Researcher: The target is a T9SS C-terminal target domain-containing protein from Ignavibacteria, possibly just one domain of it. The site centres on an exposed strand with alternating hydrophobic and polar side chains.

Target: MDFDGSFKFSEAVEIEINVPIKFSLKQNYPNPFNPSTTIKFSIPIAEFVALKIYDVLGSEVATLVNEEKPAGFYEVKFDASNLVSGFYFYRLQTGSFVETKKMMLVK

Starting minibinder: SPPPASEYVTIRVVFLKDKRGRYYARLLDKNTGERWFVKIDKNGRLTDRNAPEYIHSIFEYYPDEFARKVRLLQ

The two are predicted to dock like this:
């Protein structure tokens, strides 16, 4: 590259980035929680993403994500101040990935 | 703390400016050794119409960080 020609770079700046290679849904933290917890997930490709909360009867009690997301690592806070203590489920669903995990609210 | 290494690849991105004020990025996938050389603008956006979709998606992950780095070349 550094030959005596017209093509020569005078300045350079760099960065390193980490790109997810798979879908993942992590266990919420803290768990048990009161009244807030964080849910982490990763998306390796841009897709429509739904992250929803259900009670033990299968009723949806919250929607945390319901939109197109670019590839990346995500953290989403869930505030359960208006819910009763007990078990809840969170489900990450995309066009190609579905996973459900359990969390425990202890007020 | 970062995810386990099995969950991601690391891409080194080098932002470059030539003597005529044109901007480029050189990308290296540190896991596979694959390399790309693409045109960008002064705001760190990809302008290379022939870049693969994978490269387009990389430029969508961290647009503000890329812009900040490219601004250092001014």
């Amino acid at each position: 590259m550094d030959f005596d020609g017209s093509f020569k770079f005078s300045e350079a700046v760099e960065i390193e980035i980490n790109v997810p290679i798979k879908f993942s849904l992590k266990q919420n933290y803290p768990n048990p929680f009161n009244p807030s917890t964080t849910i982490k997930f990763s998306i390796p490709i841009a897709e429509f993403v739904a992250l929803k909360i259900y009670d033990v009867l299968g009723s949806e009690v919250a929607t945390l994500v319901n939109e197109e997301k670019p590839a990346g690592f995500y953290e989403v806070k869930f505030d359960a101040s208006n819910l009763v203590s007990g078990f809840y489920f969170y489900r990450l669903q995309t066009g190609s990935f579905v996973e459900t995990k359990k969390m425990m609210l202890v007020k | 703390s970062p995810p386990p290494a099995s969950e991601y690849v690391t891409i080194r991105v080098v932002f470059l400016k030539d003597k005529r004020g044109r901007y480029y990025a050189r990308l290296l996938d540190k896991n596979t050794g694959e390399r790309w050389f693409v045109k960008i603008d002064k705001n760190g956006r990809l302008t290379d119409r022939n870049a693969p979709e994978y490269i387009h998606s990389i430029f969508e992950y961290y647009p503000d960080e890329f812009a900040r780095k490219v601004r250092l070349l001014q």

How do they meet?

Modeller: The binder's first strand pairs with that strand through backbone hydrogen bonds, and its helix covers target Ile15, Ile17 and Val19. All structures and binding effects here are computed estimates, untested by experiment.

Researcher: With that design as the baseline, take the binder mutations p.Glu7Met + p.Tyr24Lys. Glu7 forms a salt bridge with target Lys26, and Tyr24 rests against target Phe7 and Phe9.

Modeller: The variant ranks worse. Met7 keeps a backbone bond to target Ile21 but cannot pair with the lysine's charge, and Lys24 leaves the interface. Either loss could be responsible.

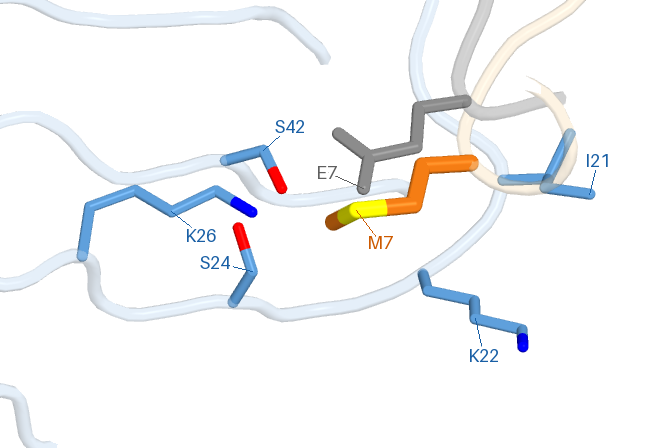
Binder p.Glu7Met near target Ile21, Lys22 and Lys26, with the old side chain gray, the new one orange and target residues blue. In every panel, a dashed line is a polar contact in that particular model; some don't hold up in repeat predictions, and the text doesn't count them.

Researcher: What about p.Phe66Trp + p.Gln74Met? Phe66 covers target Ile15 and Ile17, while Gln74 has no stable contact.

Modeller: The predicted effect is negative. Trp66 reaches only Ile15, and Met74 stays unengaged. The larger ring may fit the isoleucines poorly, though neither mutation is isolated.

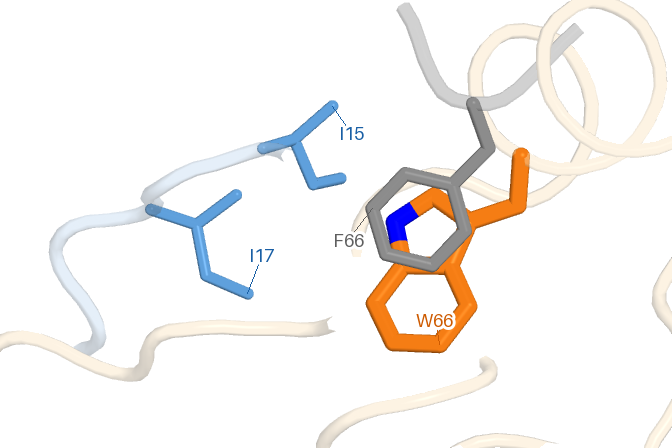
Binder p.Phe66Trp beside target Ile15 and Ile17.

Researcher: And p.Tyr8Ile + p.Arg26Gln? Tyr8 lies against target Asn18 and Phe73, and Arg26 grazes target Met1 and Phe9.

Modeller: It underperforms in silico. Ile8 keeps both neighbours, but Gln26 is out of contact and binder Tyr24 loses target Phe9's neighbour in that patch, Phe7. Either mutation could contribute.

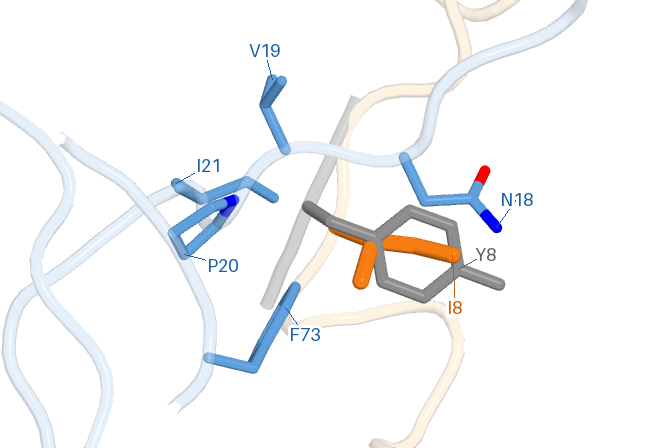
Binder p.Tyr8Ile near target Asn18 and Phe73.

Researcher: Suppose that same tyrosine changes alone, with p.Tyr8Val.

Modeller: That ranks worse. Valine still touches target Asn18 and Phe73, but a short, branched side chain probably covers them less fully than a ring.

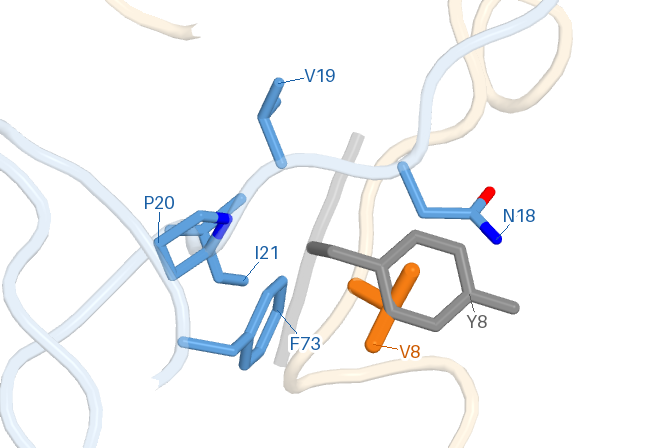
Binder p.Tyr8Val near target Asn18 and Phe73.

Researcher: Consider p.Val13Asn + p.Lys30His. Val13 sits against target Ile15, and Lys30 makes a salt bridge with target Glu16.

Modeller: The pair underperforms in silico. Asn13 keeps the strand pairing but loses side-chain contact with Ile15, and His30 offers Glu16 only a hydrogen bond. Weaker hydrophobic packing and lost charge pairing are both plausible causes.

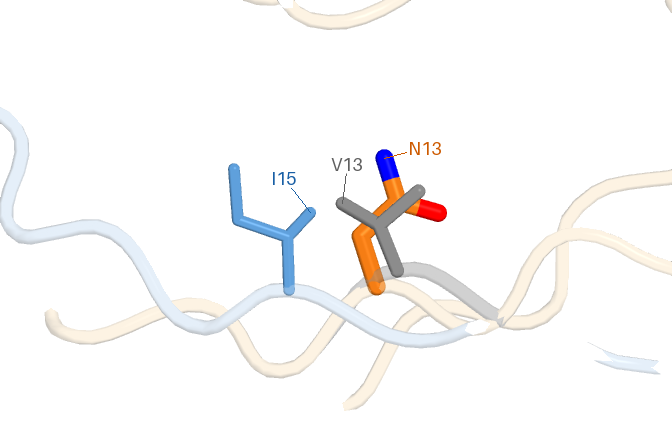
Binder p.Val13Asn beside target Ile15.

Researcher: How about p.Pro3Trp + p.Val9Ser? Pro3 touches target Phe73. Val9 bonds to the backbone of target Val19 and contacts Ile21.

Modeller: This ranks better and becomes the baseline. Trp3 spreads across target Lys26, Lys40, Phe41, Ser42 and Phe73. Ser9 keeps the backbone bond but loses Ile21, while binder Ile11 and Tyr54 gain target Val19. A broad ring suits aromatic neighbours and lysine stems, so it may drive the gain, but the mutations come together.

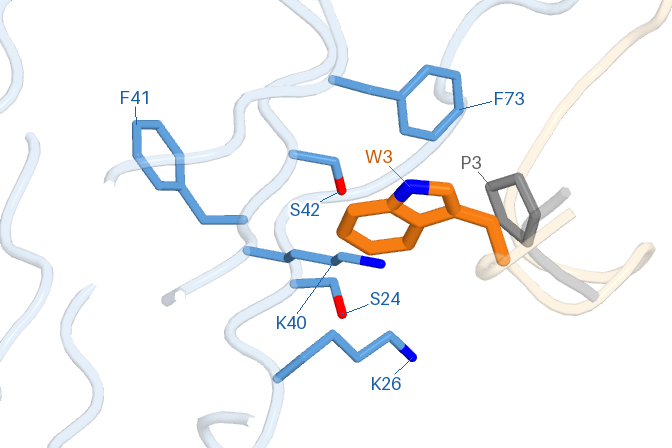
Binder p.Pro3Trp among target Lys26, Lys40, Phe41, Ser42 and Phe73.

Researcher: From there, take p.Ser9Phe + p.Phe37Asn. Ser9 has only that backbone bond, and Phe37 now has no lasting contact.

Modeller: The predicted effect is negative. Phe9 leans on target Val19, as does binder Tyr61, while Ile11 and Tyr54 lose it. The ring may crowd them out, or Asn37, still off the interface, may unsettle the binder's fold.

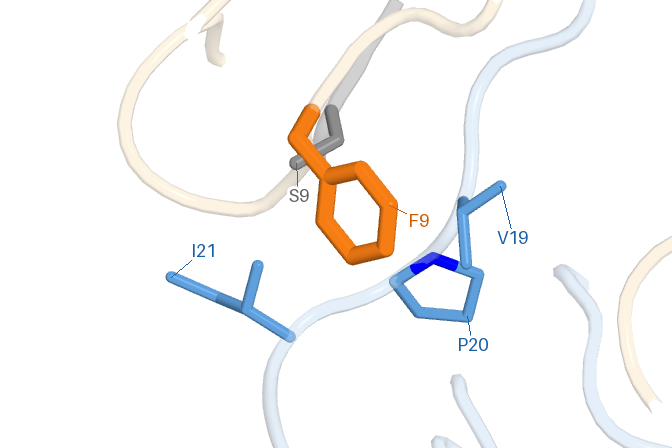
Binder p.Ser9Phe near target Val19, Pro20 and Ile21.

Researcher: What of p.Tyr8Arg + p.Glu60Lys? Tyr8 still meets target Asn18 and Phe73, and Glu60 touches target Pro70.

Modeller: The ranking is about level. Both replacements keep those contacts, and Arg8 adds a hydrogen bond to Asn18. Its length and flat end may substitute for tyrosine better than a short branch does.

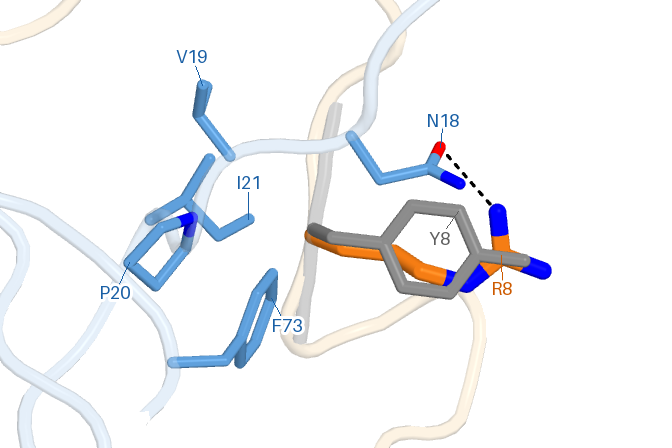
Binder p.Tyr8Arg near target Asn18 and Phe73.

Researcher: And p.Tyr54Lys + p.Phe66Glu? In this baseline, Tyr54 contacts target Val19 and Phe66 contacts target Ile17.

Modeller: The predicted effect is roughly neutral. Lys54 leaves the interface, Glu66 lies against target Ile15, and binder Tyr62 loses its bond to the backbone of target Asn18. New contacts with target Glu14 and Val19 may compensate, or the mutations may offset each other.

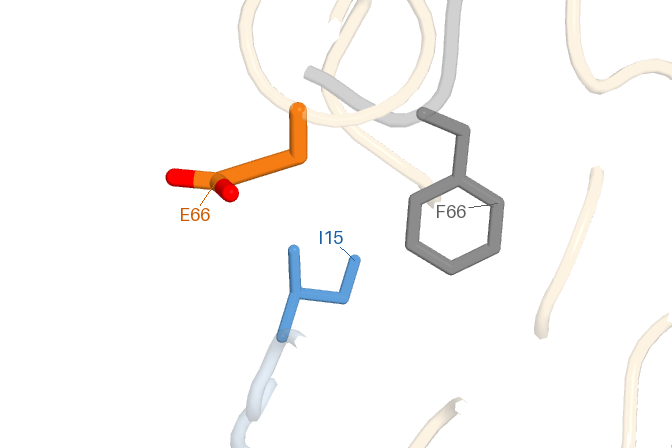
Binder p.Phe66Glu beside target Ile15, with the old binder superposed on the new pose.

Researcher: Glu65 only brushes target Ile15. What does p.Glu65Arg do?

Modeller: It performs much like the baseline. Arginine's long stem settles against Ile15, apparently adding little.

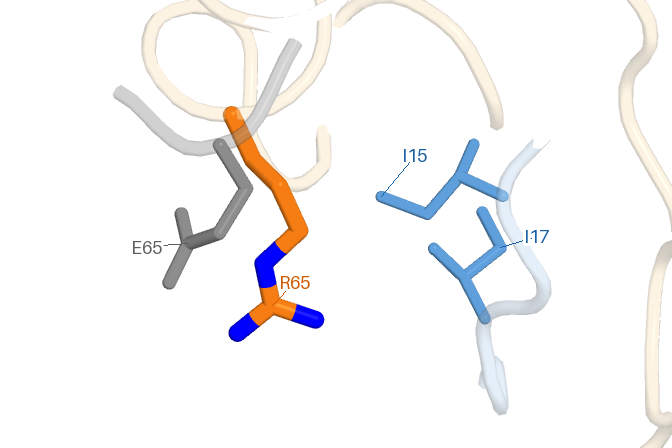
Binder p.Glu65Arg near target Ile15 and Ile17.

Researcher: Lys17 has a backbone hydrogen bond to target Ser10. How does p.Lys17Arg fare?

Modeller: The ranking hardly moves. Arg17 also bonds to Ser10 through its backbone, an interaction that probably depends little on the side chain.

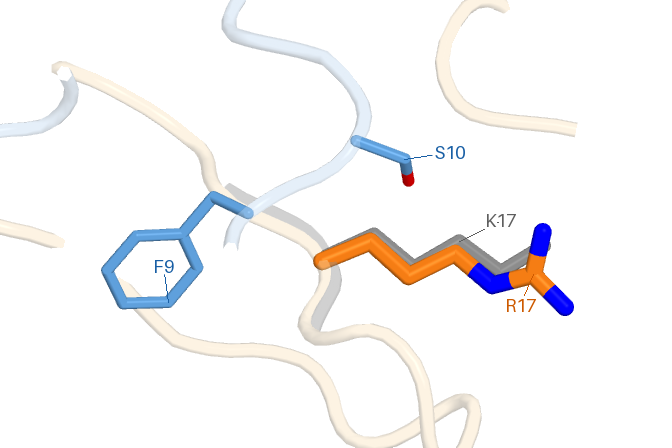
Binder p.Lys17Arg near target Phe9 and Ser10.

Researcher: Take p.Tyr24Arg + p.Glu60Asn. Tyr24 is now off the interface, and Glu60 meets target Pro70.

Modeller: No clear change is predicted. Arg24 stays unengaged, and Asn60 only skims Pro70. Binder Tyr61 gains target Val19 and Pro20 as Tyr62 loses its bond to Asn18, perhaps an even trade.

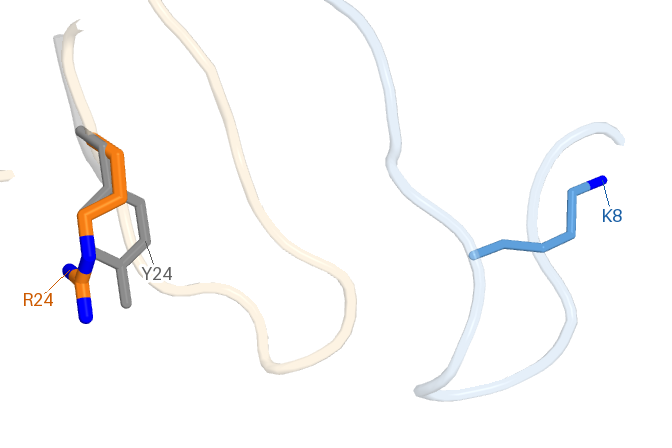
Binder p.Tyr24Arg near target Lys8.

Researcher: What about p.Glu7Lys + p.Leu73Ile? Glu7's side chain engages target Lys22, Ser24 and Lys26, while Leu73 covers target Glu11, Ala12 and Val13.

Modeller: This underperforms in silico. Lys7 keeps the backbone bond to target Ile21 but loses the salt bridge and the hydrogen bond to Ser24, and Ile73 loses Ala12. Positive charge among target lysines is a likely liability, though both mutations may matter.

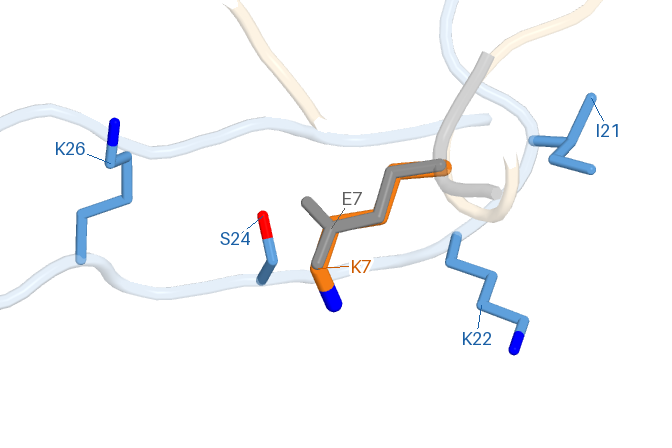
Binder p.Glu7Lys near target Ile21, Lys22, Ser24 and Lys26.

Researcher: Pro2 rests against target Lys40. What happens with p.Pro2Asp?

Modeller: It ranks about the same. Asp2 adds a salt bridge to Lys40, but at a probably exposed chain end, water may compete away the benefit.

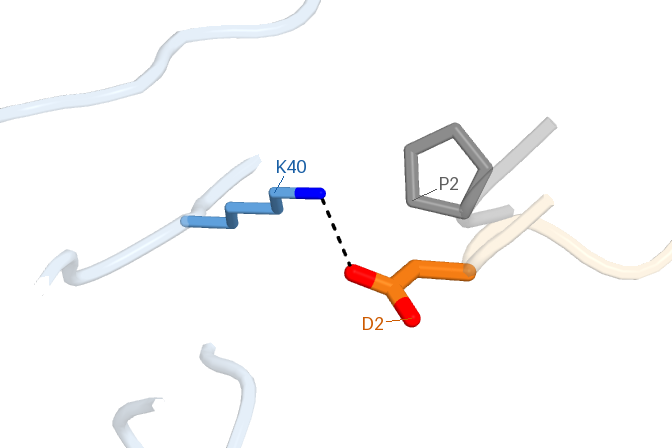
Binder p.Pro2Asp beside target Lys40.

Researcher: And p.Tyr54Lys by itself, replacing the ring against target Val19?

Modeller: It ranks far better and becomes the baseline. Lys54 makes no persistent contact, but binder Val13 and Ile58 gain target Ile17, and binder Ser57 reaches target Ala71. Removing the ring may let the helix seat more closely. In hindsight, p.Phe66Glu probably cancelled this benefit by putting charge against hydrophobic residues.

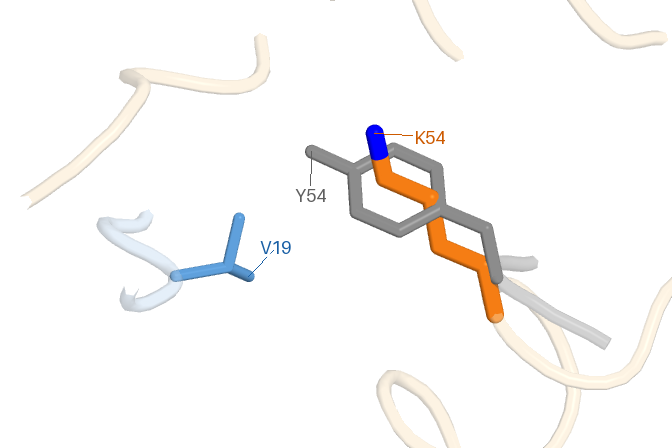
Binder p.Tyr54Lys near target Val19.

Researcher: Now consider p.Leu16Glu + p.Trp36Tyr. Leu16 contacts target Phe9 and Ala12, and Trp36 lies outside the interface.

Modeller: The predicted effect is negligible. Glu16 only grazes target Glu11 and Ala12, and Tyr36 remains uninvolved, suggesting that the leucine's contacts are dispensable.

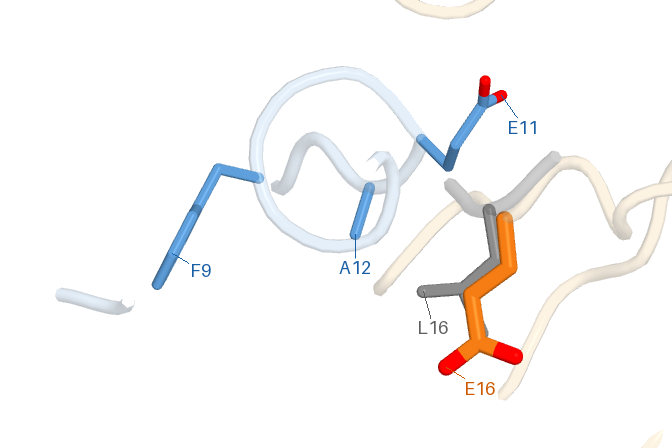
Binder p.Leu16Glu near target Phe9, Glu11 and Ala12.

Researcher: What about p.Leu16Glu + p.Pro63Lys? The leucine starts with the same contacts, and Pro63 has no regular partner on the target.

Modeller: This outperforms the baseline in silico, and both mutations carry forward. Glu16 again skims the target, Lys63 stays clear, and binder Ser57 and Ile58 stop resting against target Ala71 and Ile17. The contacts do not explain the gain. Replacing a helix proline might help the fold, but that mutation is never isolated.

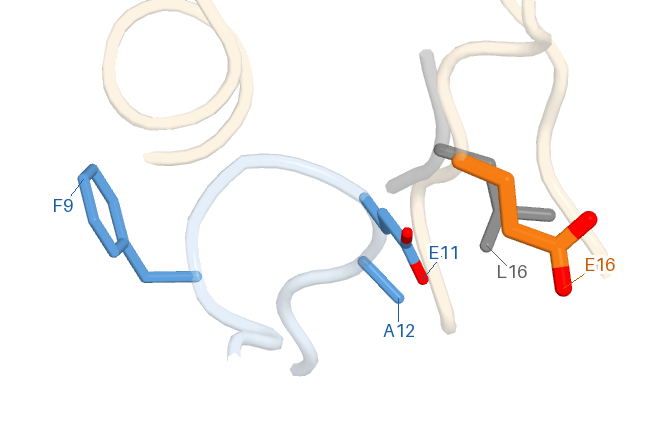
Binder p.Leu16Glu with target Phe9, Glu11 and Ala12.

Researcher: Tyr61 now lies across target Pro70, Gly72, Phe73 and Tyr74, hydrogen-bonding to the backbone of Phe73. What does p.Tyr61Ala do?

Modeller: The predicted effect is strongly negative. Ala61 just brushes target Pro70 and Ala71, and binder Ser57 loses its hydrogen bond to Ala71's backbone. A methyl group can replace neither the ring's surface nor its hydroxyl, so the tyrosine appears to anchor the helix.

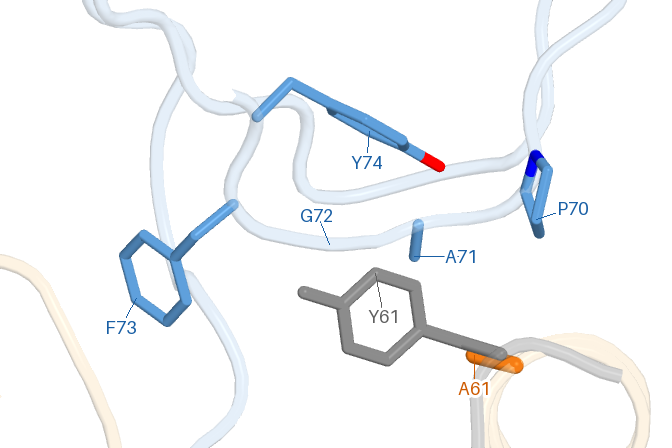
Binder p.Tyr61Ala near target Pro70, Ala71, Gly72, Phe73 and Tyr74.

Researcher: Which design is best overall?

Modeller: The one carrying p.Pro3Trp + p.Val9Ser + p.Leu16Glu + p.Tyr54Lys + p.Pro63Lys, which ranks far better than the start.

Its sequence: SPWPASEYSTIRVVFEKDKRGRYYARLLDKNTGERWFVKIDKNGRLTDRNAPEKIHSIFEYYKDEFARKVRLLQ

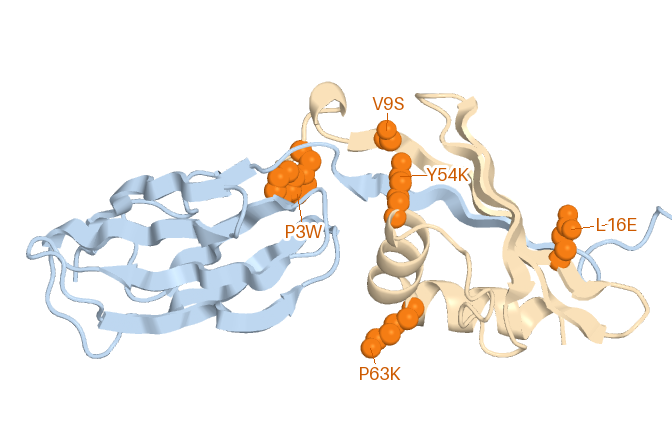
The final complex, with the target pale blue, the binder pale orange and side chains that differ from the start as orange spheres.

Researcher: So what does this target want from a binder?

Modeller: The predictions favor a strand paired along target Glu11 to Ile21, with binder Ile11, Val13, Phe15, Tyr62, Phe66 and Leu73 covering the hydrophobic stripe of target Val13, Ile15, Ile17 and Val19. Complementary charges flank it: binder Glu7 meets target Lys26, Arg12 meets Glu14, and Lys30 meets Glu16.

Around target Phe73, they favor large side chains on the binder: tyrosine at 61, probably tryptophan at 3, and tyrosine or arginine at 8. Binder position 54 does much better with lysine than tyrosine, and serine suffices at 9.

The clearest things to avoid in the binder are alanine at 61 and a short, branched residue at 8. Paired mutations also caution against losing the acid at 7, polarity at 13, bulk at 9, and tryptophan or glutamate at 66. Extra peripheral contacts bring little predicted benefit.